Target, a class IV adenylate cyclase from the TACK group (possibly one domain of it): MIEVELKYRVYNYRGILNRLKDIGAEYVGKEYEVDYYLQHPCRDFKLSDEALRIRVSDSGYFITYKGPRISDRAKTRYEIESKVNDYNLFLELFNRLGFEIYAVIRKTRRIYRYGEIKISLDYVEGLGDFIEVELHARDESHAREVEDTLREFITRLDIDPDKKILKSYLELYLEKHHLR

Starting design, a 65-residue minibinder: MLSKREQIANALFLKQGEFRDDLTDEEFAEFARISPEELAEVPESAEEVEAMTKEDFRELLEEFQ

Structure prediction before any mutation:
């Protein structure tokens, strides 16, 4: 299974909430997440297109490595992720190894479901509001049809499907803070 | 261990999010005009932030001129 995901800016937060209710999307829940991004002491992760993240969230603590993008069409990367019990231990471990925190990204995520479509309405500190929609595809050939389905769904929320954002929240954060 | 400043910033972000349900988009934009990271230099503790009312939060924003 492949997850197909589209991301858009939201300029009318209350309007999107009303549209989700009007179409019958089901509210699933709300999550708070703080992501601490760590820079390697000798390898420039921005140049190599890599990321190391410690996530502190309502659902637990996670350490995630993300490798370089495999595809230009979608946000596809090799990922290694593990849930941990003590994120402070790993902050200390990485600091002793020479890693340093270079971005802190806080977000509140409201999750909705419409059939098989998962909808995440995000507020990201310093960046604003975003909506992400995702749906599973069986394979790459099916992923094109799934993308069209998501684009049509986005239109039902009064969002221009051509305005999708390909950059990650980390990339948007670094651009705003001029950290390259 | 997270620093005191980081604990305060996290608490401010959570508090800001708690108020959003009662705010218009315009009101929330004002509440969010200064990042929790920057505001974190003013409160003395995360506990102080957890006790803030919406009006207390407005006063905090006004202090950060």
């Amino acid at each position: 299974m492949i997850e197909v995901e589209l991301k858009y800016r939201v300029y009318n937060y209350r309007g999107i909430l009303n549209r989700l209710k009007d179409i019958g999307a089901e509210y699933v829940g709300k999550e708070y997440e703080v992501d601490y991004y760590l820079q390697h002491p000798c390898r420039d992760f921005k140049l190599s297109d890599e990321a190391l993240r410690i996530r502190v969230s309502d659902s637990g603590y996670f350490i995630t490595y993300k490798g370089p993008r495999i595809s230009d069409r979608a946000k596809t990367r090799y990922e290694i992720e593990s849930k941990v019990n003590d994120y402070n231990l790993f902050l200390e471990l990485f600091n002793r190894l020479g890693f340093e925190i270079y971005a802190v990204i806080r977000k509140t995520r409201r999750i909705y479901r419409y059939g098989e479509i998962k909808i995440s309405l995000d507020y990201v500190e310093g960046l604003g509001d975003f909506i992400e929609v995702e749906l599973h595809a069986r394979d790459e050939s099916h992923a094109r049809e799934v993308e069209d389905t998501l684009r049509e769904f986005i239109t039902r929320l009064d969002i221009d499907p051509d305005k999708k954002i390909l950059k990650s929240y980390l990339e948007l954060y670094l651009e705003k803070h001029h950290l390259r | 261990m997270l620093s005191k400043r980081e604990q305060i910033a996290n608490a401010l972000f959570l508090k800001q999010g708690e108020f959003r349900d009662d705010l218009t988009d315009e009101e929330f934009a004002e509440f969010a005009r200064i990042s929790p990271e920057e505001l974190a230099e003013v409160p003395e503790s995360a506990e102080e932030v957890e006790a803030m009312t919406k009006e207390d939060f407005r006063e905090l924003l006004e202090e950060f001129q």

The site lay largely on the target's strands, where Tyr32, Tyr36, Thr108 and Tyr123 sat among charged residues such as Arg106, Lys107, Arg110 and Asp129. The target's helical Tyr13, Arg14 and Tyr87 and loop residue Glu125 completed it. None of these binders was made or assayed, so every structure and outcome is a prediction. Each design was compared with the best so far, called the reference.

## Design 1: L14V, L23F

Binder Leu14, in helix 1, rested against target Tyr32, and loop residue Leu23 made a backbone hydrogen bond to target Arg14. The pair was predicted to be harmless but no help, and was dropped. Val14 still reached Tyr32, adding a backbone hydrogen bond, and Phe23 kept the Arg14 bond, which needs no particular side chain.

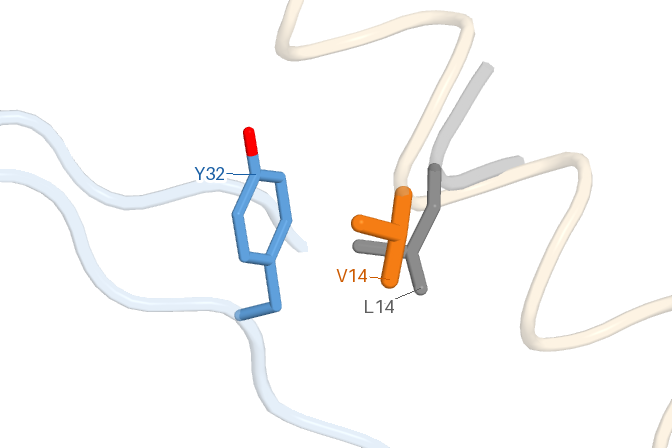
L14V beside target Tyr32, with the old side chain gray, the new one orange and target residues blue. The close-ups each come from a single predicted structure, whose polar contacts are dashed; the text counts only contacts that most of the models share.

## Design 2: F13K, F28M

Binder Phe13, in helix 1, lay among target Tyr32, Arg106, Lys107, Tyr123 and Glu125, while Phe28 in helix 2 leaned on Tyr123. The predicted effect was strongly negative, and the model could not place the binder reliably. Both mutations removed aromatic packing, and Lys13 may also have been repelled by Arg106 and Lys107.

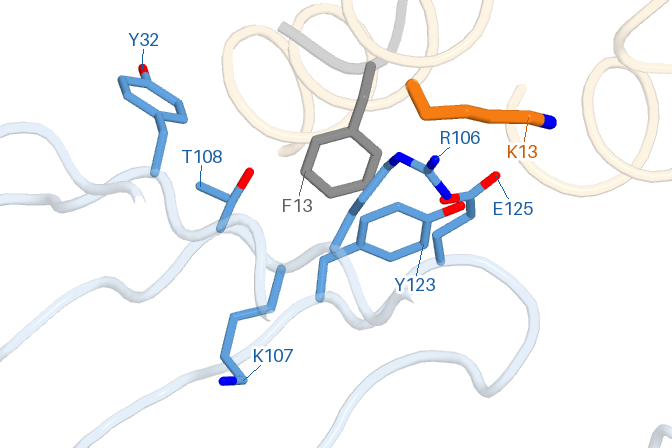
F13K with target Tyr32, Arg106, Lys107, Tyr123 and Glu125.

## Design 3: G17M, D22E

In the binder's helix 1, Gly17 grazed target Lys30 and Arg110, and Asp22 grazed Arg14. This design outperformed the reference in silico and replaced it. Met17 packed against target Thr108 and Tyr123, while Glu22 stayed peripheral. Methionine plausibly filled space that glycine left empty, and it suits a helix better, though the mutations were not tested separately.

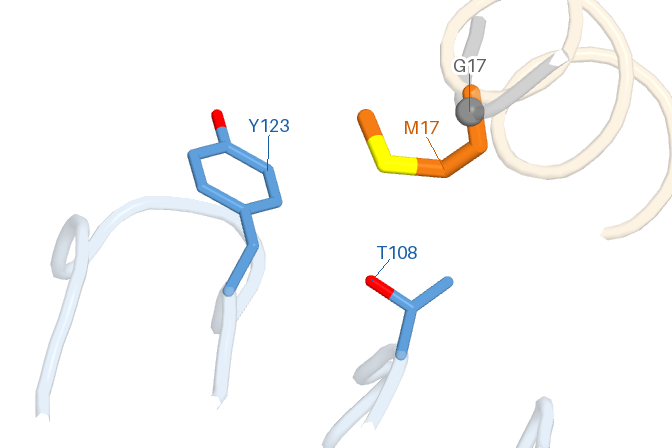
G17M with target Thr108 and Tyr123.

## Design 4: P36R, E38G

In helix 3, binder Pro36 sat against target Glu125, and Glu38 had no lasting contact. By the model, binding was about as likely as before, so the reference stood. Arg36 packed against Glu125 without forming the salt bridge their charges would allow, and Gly38 stayed out of the interface.

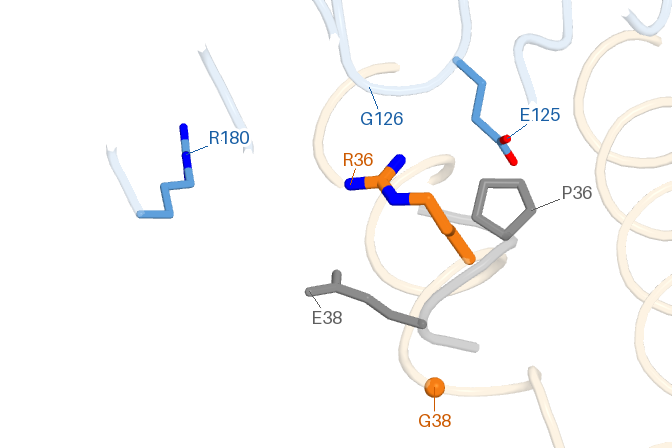
P36R and E38G with target Glu125, Gly126 and Arg180.

## Design 5: L2I, Q16K

Binder Leu2, in the opening loop, contacted target Tyr36, Tyr87 and Leu91. Gln16 in helix 1 only brushed Tyr123. The predicted effect was positive, and both mutations were carried forward. Ile2 retained just Tyr36, but Lys16 formed a salt bridge with target Glu125, which lost its contacts with binder Ser35 and Glu37. Trading a nearby like charge for an opposite one may explain the gain.

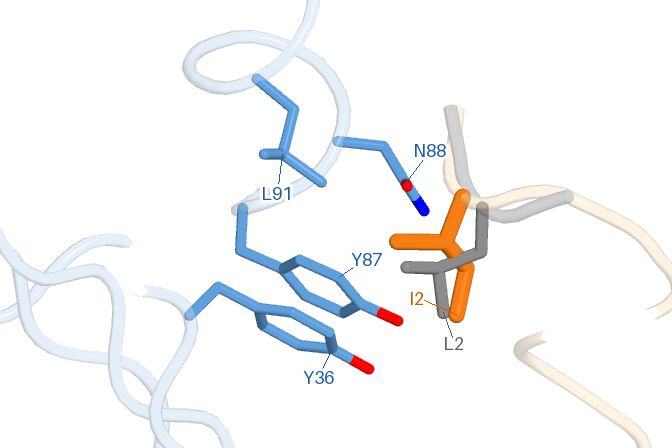
L2I with target Tyr36, Tyr87, Asn88 and Leu91.

## Design 6: E6F, K16I

Binder Glu6, in helix 1, touched target Tyr36 and paired with Arg106, while Lys16 paired with Glu125. The change was predicted to be harmful. Phe6 found target Ile101 and Val104, and Ile16 had no stable partner. The new hydrophobic packing apparently did not make up for the lost salt bridges.

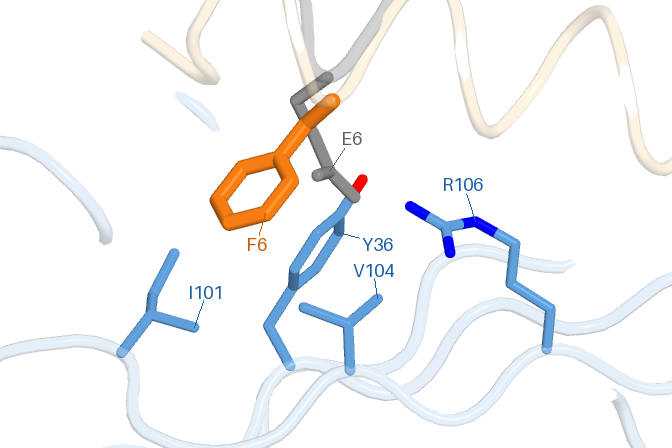
E6F with target Tyr36, Ile101, Val104 and Arg106.

## Design 7: I2L, F13L, E22K

Binder Ile2 touched target Tyr36, Glu22 skimmed Arg14, and Phe13 sat in its pocket, which now included Thr108. The design underperformed in silico. Leu2 regained target Tyr87 and Leu91, and Lys22 remained marginal. Leu13 lost Tyr32 and Tyr123, and binder Met17 also left Tyr123. Leucine may have been a poor substitute for a flat ring between these tyrosines.

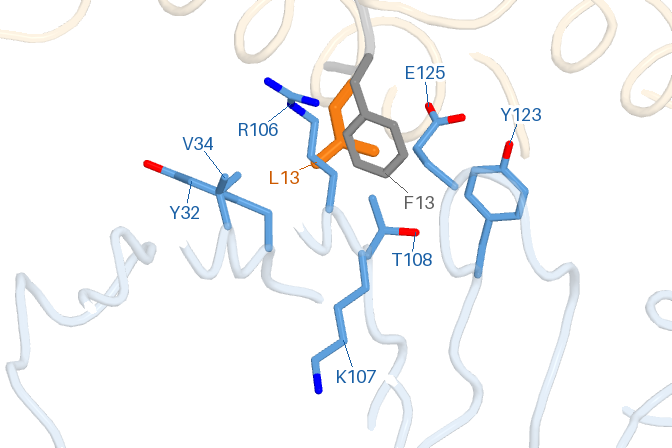
F13L with target Tyr32, Arg106, Lys107, Thr108, Tyr123 and Glu125.

## Design 8: M1L, F13E, L23D

Binder Met1 hardly reached target Asn88, Phe13 occupied the pocket, and the Leu23 backbone bonded to Arg14. The model found this design much less likely to bind and gave it no dependable pose. Glu13 may have suffered from losing the ring and bringing an acid near target Glu125, but the other mutations could have contributed.

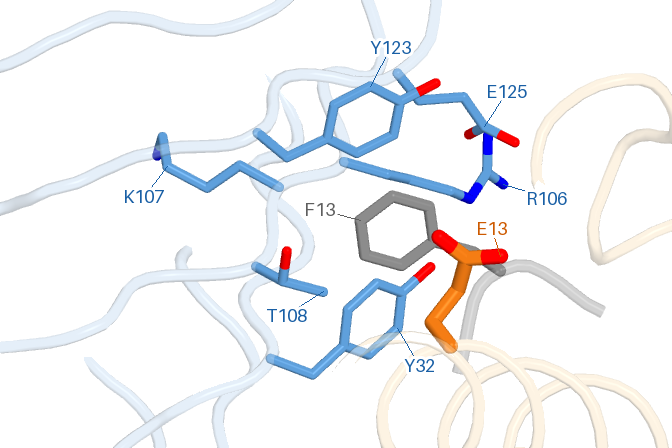
F13E with target Tyr32, Arg106, Lys107, Tyr123 and Glu125.

## Design 9: N10M, D21Y

In helix 1, binder Asn10 hydrogen-bonded to target Tyr36 and Arg106. Asp21 made a salt bridge with Arg110 and a backbone bond to Arg14. The pair was predicted to be very harmful, leaving the binder's position uncertain. Methionine cannot reproduce the amide's hydrogen bonds, and tyrosine lacks aspartate's charge, so either loss could have mattered.

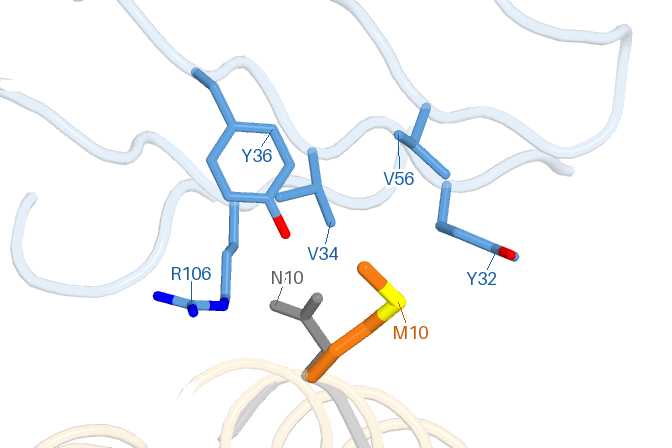
N10M with target Tyr32, Val34, Tyr36 and Arg106.

## Design 10: L14T, A32S

Binder Leu14 lay on target Tyr32, and Ala32 in helix 2 was just within reach of Tyr123. These mutations were predicted to be helpful and entered the reference. Thr14 kept the Tyr32 contact, and Ser32 hydrogen-bonded to Tyr123. Binder Asn10 and Met17 also gained packing on target Val34 and Tyr32, respectively. Since the similarly shaped Val14 had brought no gain in design 1, the serine's bond was a plausible contributor.

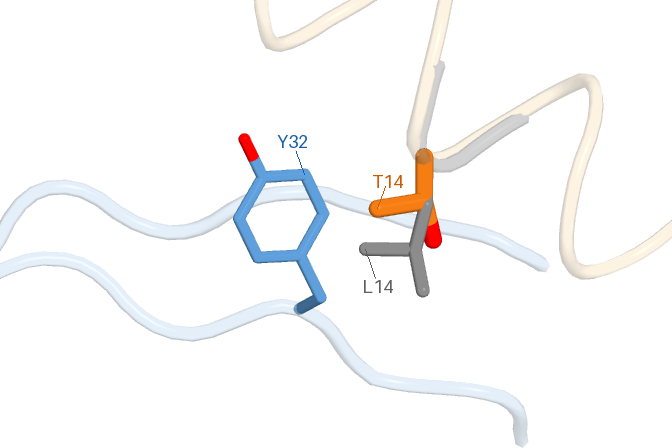
L14T beside target Tyr32.

## Design 11: E18P, S32N

Binder Glu18, in helix 1, had only slight contact with target Tyr32, while Ser32 bonded to Tyr123. The design underperformed badly in silico, and no convincing complex emerged. Proline lacks the backbone NH that a helix needs and may have distorted the main binding helix. The larger Asn32 may also have fitted poorly.

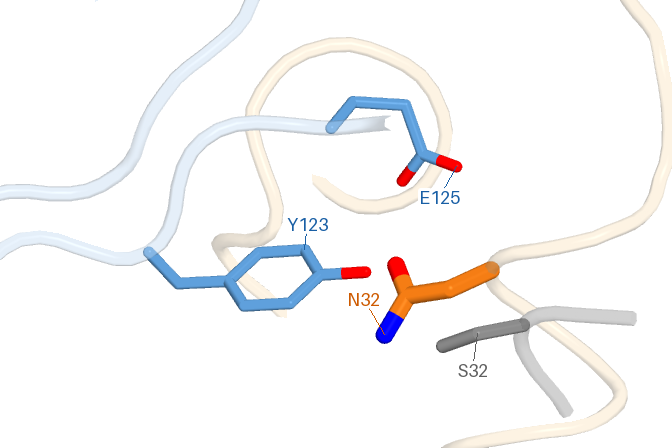
S32N laid onto the earlier design's pose, with target Tyr123 and Glu125.

## Design 12: F13Y, P36Y

Binder Phe13 packed against target Arg106, Lys107, Thr108, Tyr123 and Glu125, and Pro36 also touched Glu125. The predicted effect was large and negative. The binder's new Tyr13 hydrogen-bonded to Thr108 and the Lys107 backbone but lost Tyr123 and Glu125. Its new Tyr36 bonded to Glu125, while its Glu37 lost a salt bridge with Arg106. The added hydrogen bonds perhaps came at the cost of the ring's fit in the pocket.

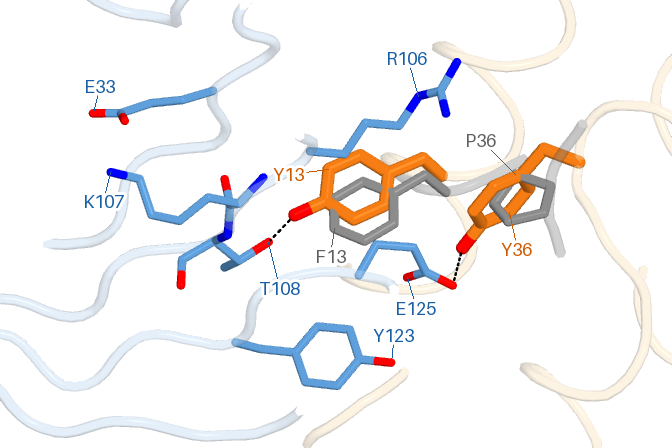
F13Y and P36Y with target Arg106, Lys107, Thr108, Tyr123 and Glu125.

## Design 13: K16I, L23I

Binder Lys16 paired with target Glu125, and the Leu23 backbone bonded to Arg14. Binding became far less likely, by the model. Ile23 preserved the backbone bond, but Ile16 again found no partner. Both designs carrying K16I had now lost ground, suggesting that the salt bridge mattered, although the contacts did not explain the steeper fall here.

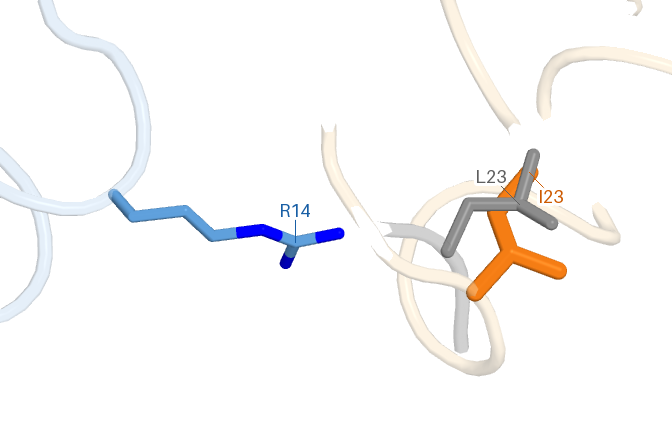
L23I beside target Arg14.

## Design 14: A9K, F13H, P36L

Binder Ala9, in helix 1, scarcely met target Arg106, Phe13 filled the pocket, and Pro36 rested on Glu125. The predicted effect was positive, and this became the reference. Lys9 packed along Arg106, and Leu36 against Glu125. His13 kept Arg106, Lys107 and Tyr123 while hydrogen-bonding to Thr108 and Glu125, and binder Lys16 gained a bond to Tyr123. A compact ring with polar nitrogens seemed to suit this partly polar pocket, though the credit could not be divided among the mutations.

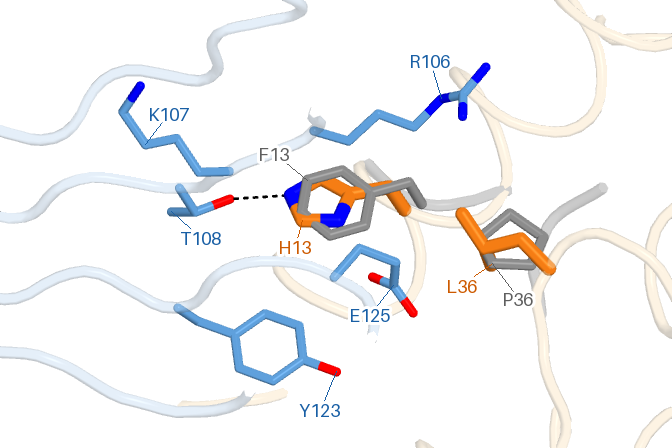
F13H and P36L with target Arg106, Lys107, Thr108, Tyr123 and Glu125.

## Design 15: E18K, E22M, L23K

Binder Glu18 and Glu22 lay at the fringes of target Tyr32 and Arg14, respectively, and Leu23 held Arg14 through its backbone. The combination was predicted to be severely harmful and produced no trustworthy pose. Such light contacts did not explain this. Possibly the added positive charge was unwelcome near target Arg14, or Leu23 had supported the binder's own fold.

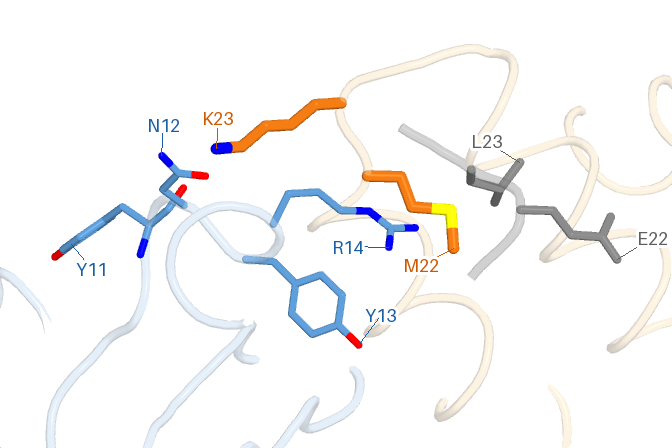
L23K and E22M laid onto the earlier design's pose, with target Tyr11, Asn12, Tyr13 and Arg14.

## Design 16: N10H, K16P, L23K

Binder Asn10 touched target Val34 and bonded to Tyr36 and Arg106. Lys16 engaged Tyr123 and Glu125, and Leu23 bonded to Arg14. The design fell far below the reference in silico, with no settled placement. Pro16 removed the charge needed for the salt bridge and probably disturbed helix 1, obscuring any effect of His10 or Lys23.

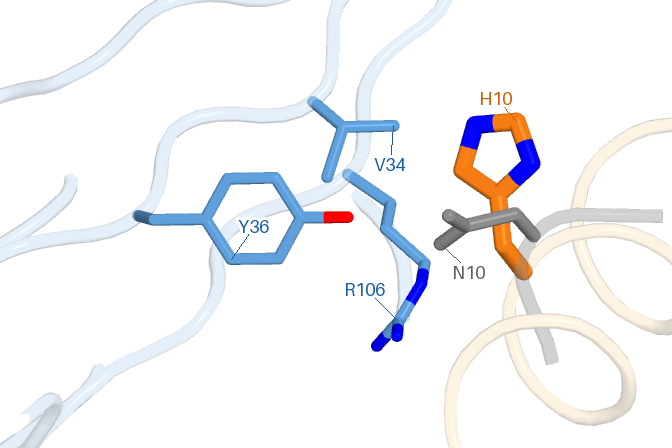
N10H laid onto the earlier design's pose, with target Val34, Tyr36 and Arg106.

## Design 17: H13Y, M17A

Binder His13 packed in the pocket and bonded to target Thr108 and Glu125, while Met17 spanned Tyr32, Thr108 and Tyr123. The model rated this design less likely to bind. The binder's Tyr13 reached target Tyr32, Val34 and the backbones of Glu33 and Lys107, giving up histidine's hydrogen bonds. Binder positions 13, 16 and 17 all lost their packing on Tyr123, a likely cause of the decline.

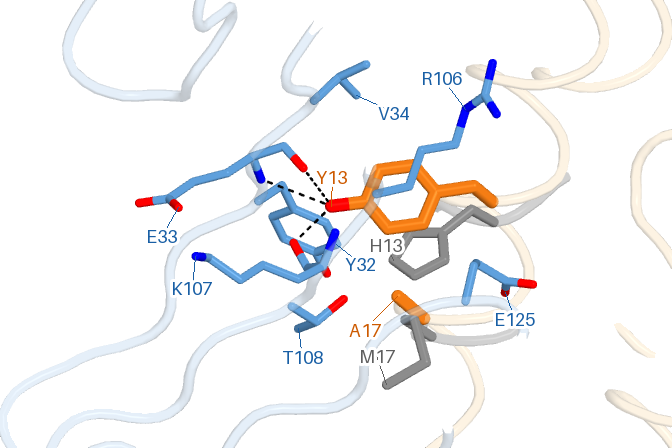
H13Y and M17A with target Tyr32, Val34, Arg106, Lys107, Thr108 and Glu125.

## The final design

Design 14 was the best overall, predicted to bind far better than the start, with a confidently modelled interface. It carried L2I, A9K, F13H, L14T, Q16K, G17M, D22E, A32S and P36L.

Final sequence: MISKREQIKNALHTKKMEFRDELTDEEFAEFSRISLEELAEVPESAEEVEAMTKEDFRELLEEFQ

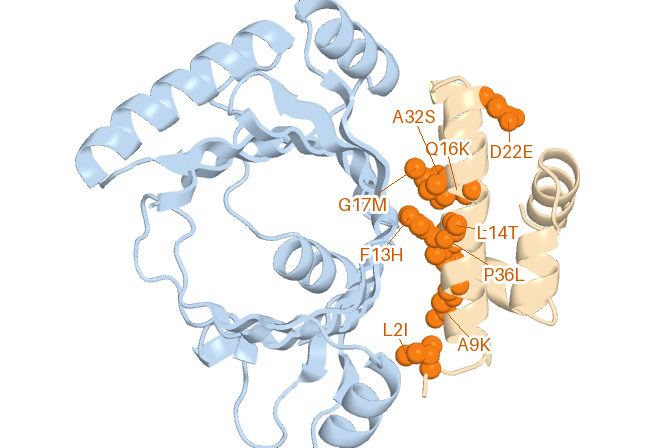
The final complex, with the target pale blue, the binder pale orange and side chains that differ from the start as orange spheres.

## What this target wants

The predictions favored an interface carried by binder helix 1 and centred on target Tyr123 and Glu125, although mutations always came in groups, so individual preferences remained inferences. Position 13 did best with a ring no larger than phenylalanine, such as histidine. Position 16 favored lysine facing Glu125, and position 17 a long hydrophobic side chain across Thr108 and Tyr123. Binder Phe28 and a small hydroxyl at position 32 completed the contacts around Tyr123.

The favored designs also kept acids at positions 6 and 21 for target Arg106 and Arg110, and an amide at position 10 for target Tyr36 and Arg106. Binder Arg20 and Asp25, never varied, held the edge at target Tyr13, Arg14 and Asp129.

The predictions argued against lysine, glutamate, leucine or tyrosine at position 13, charged residues at position 23, proline within helix 1, and exchanging salt bridges for hydrophobic side chains.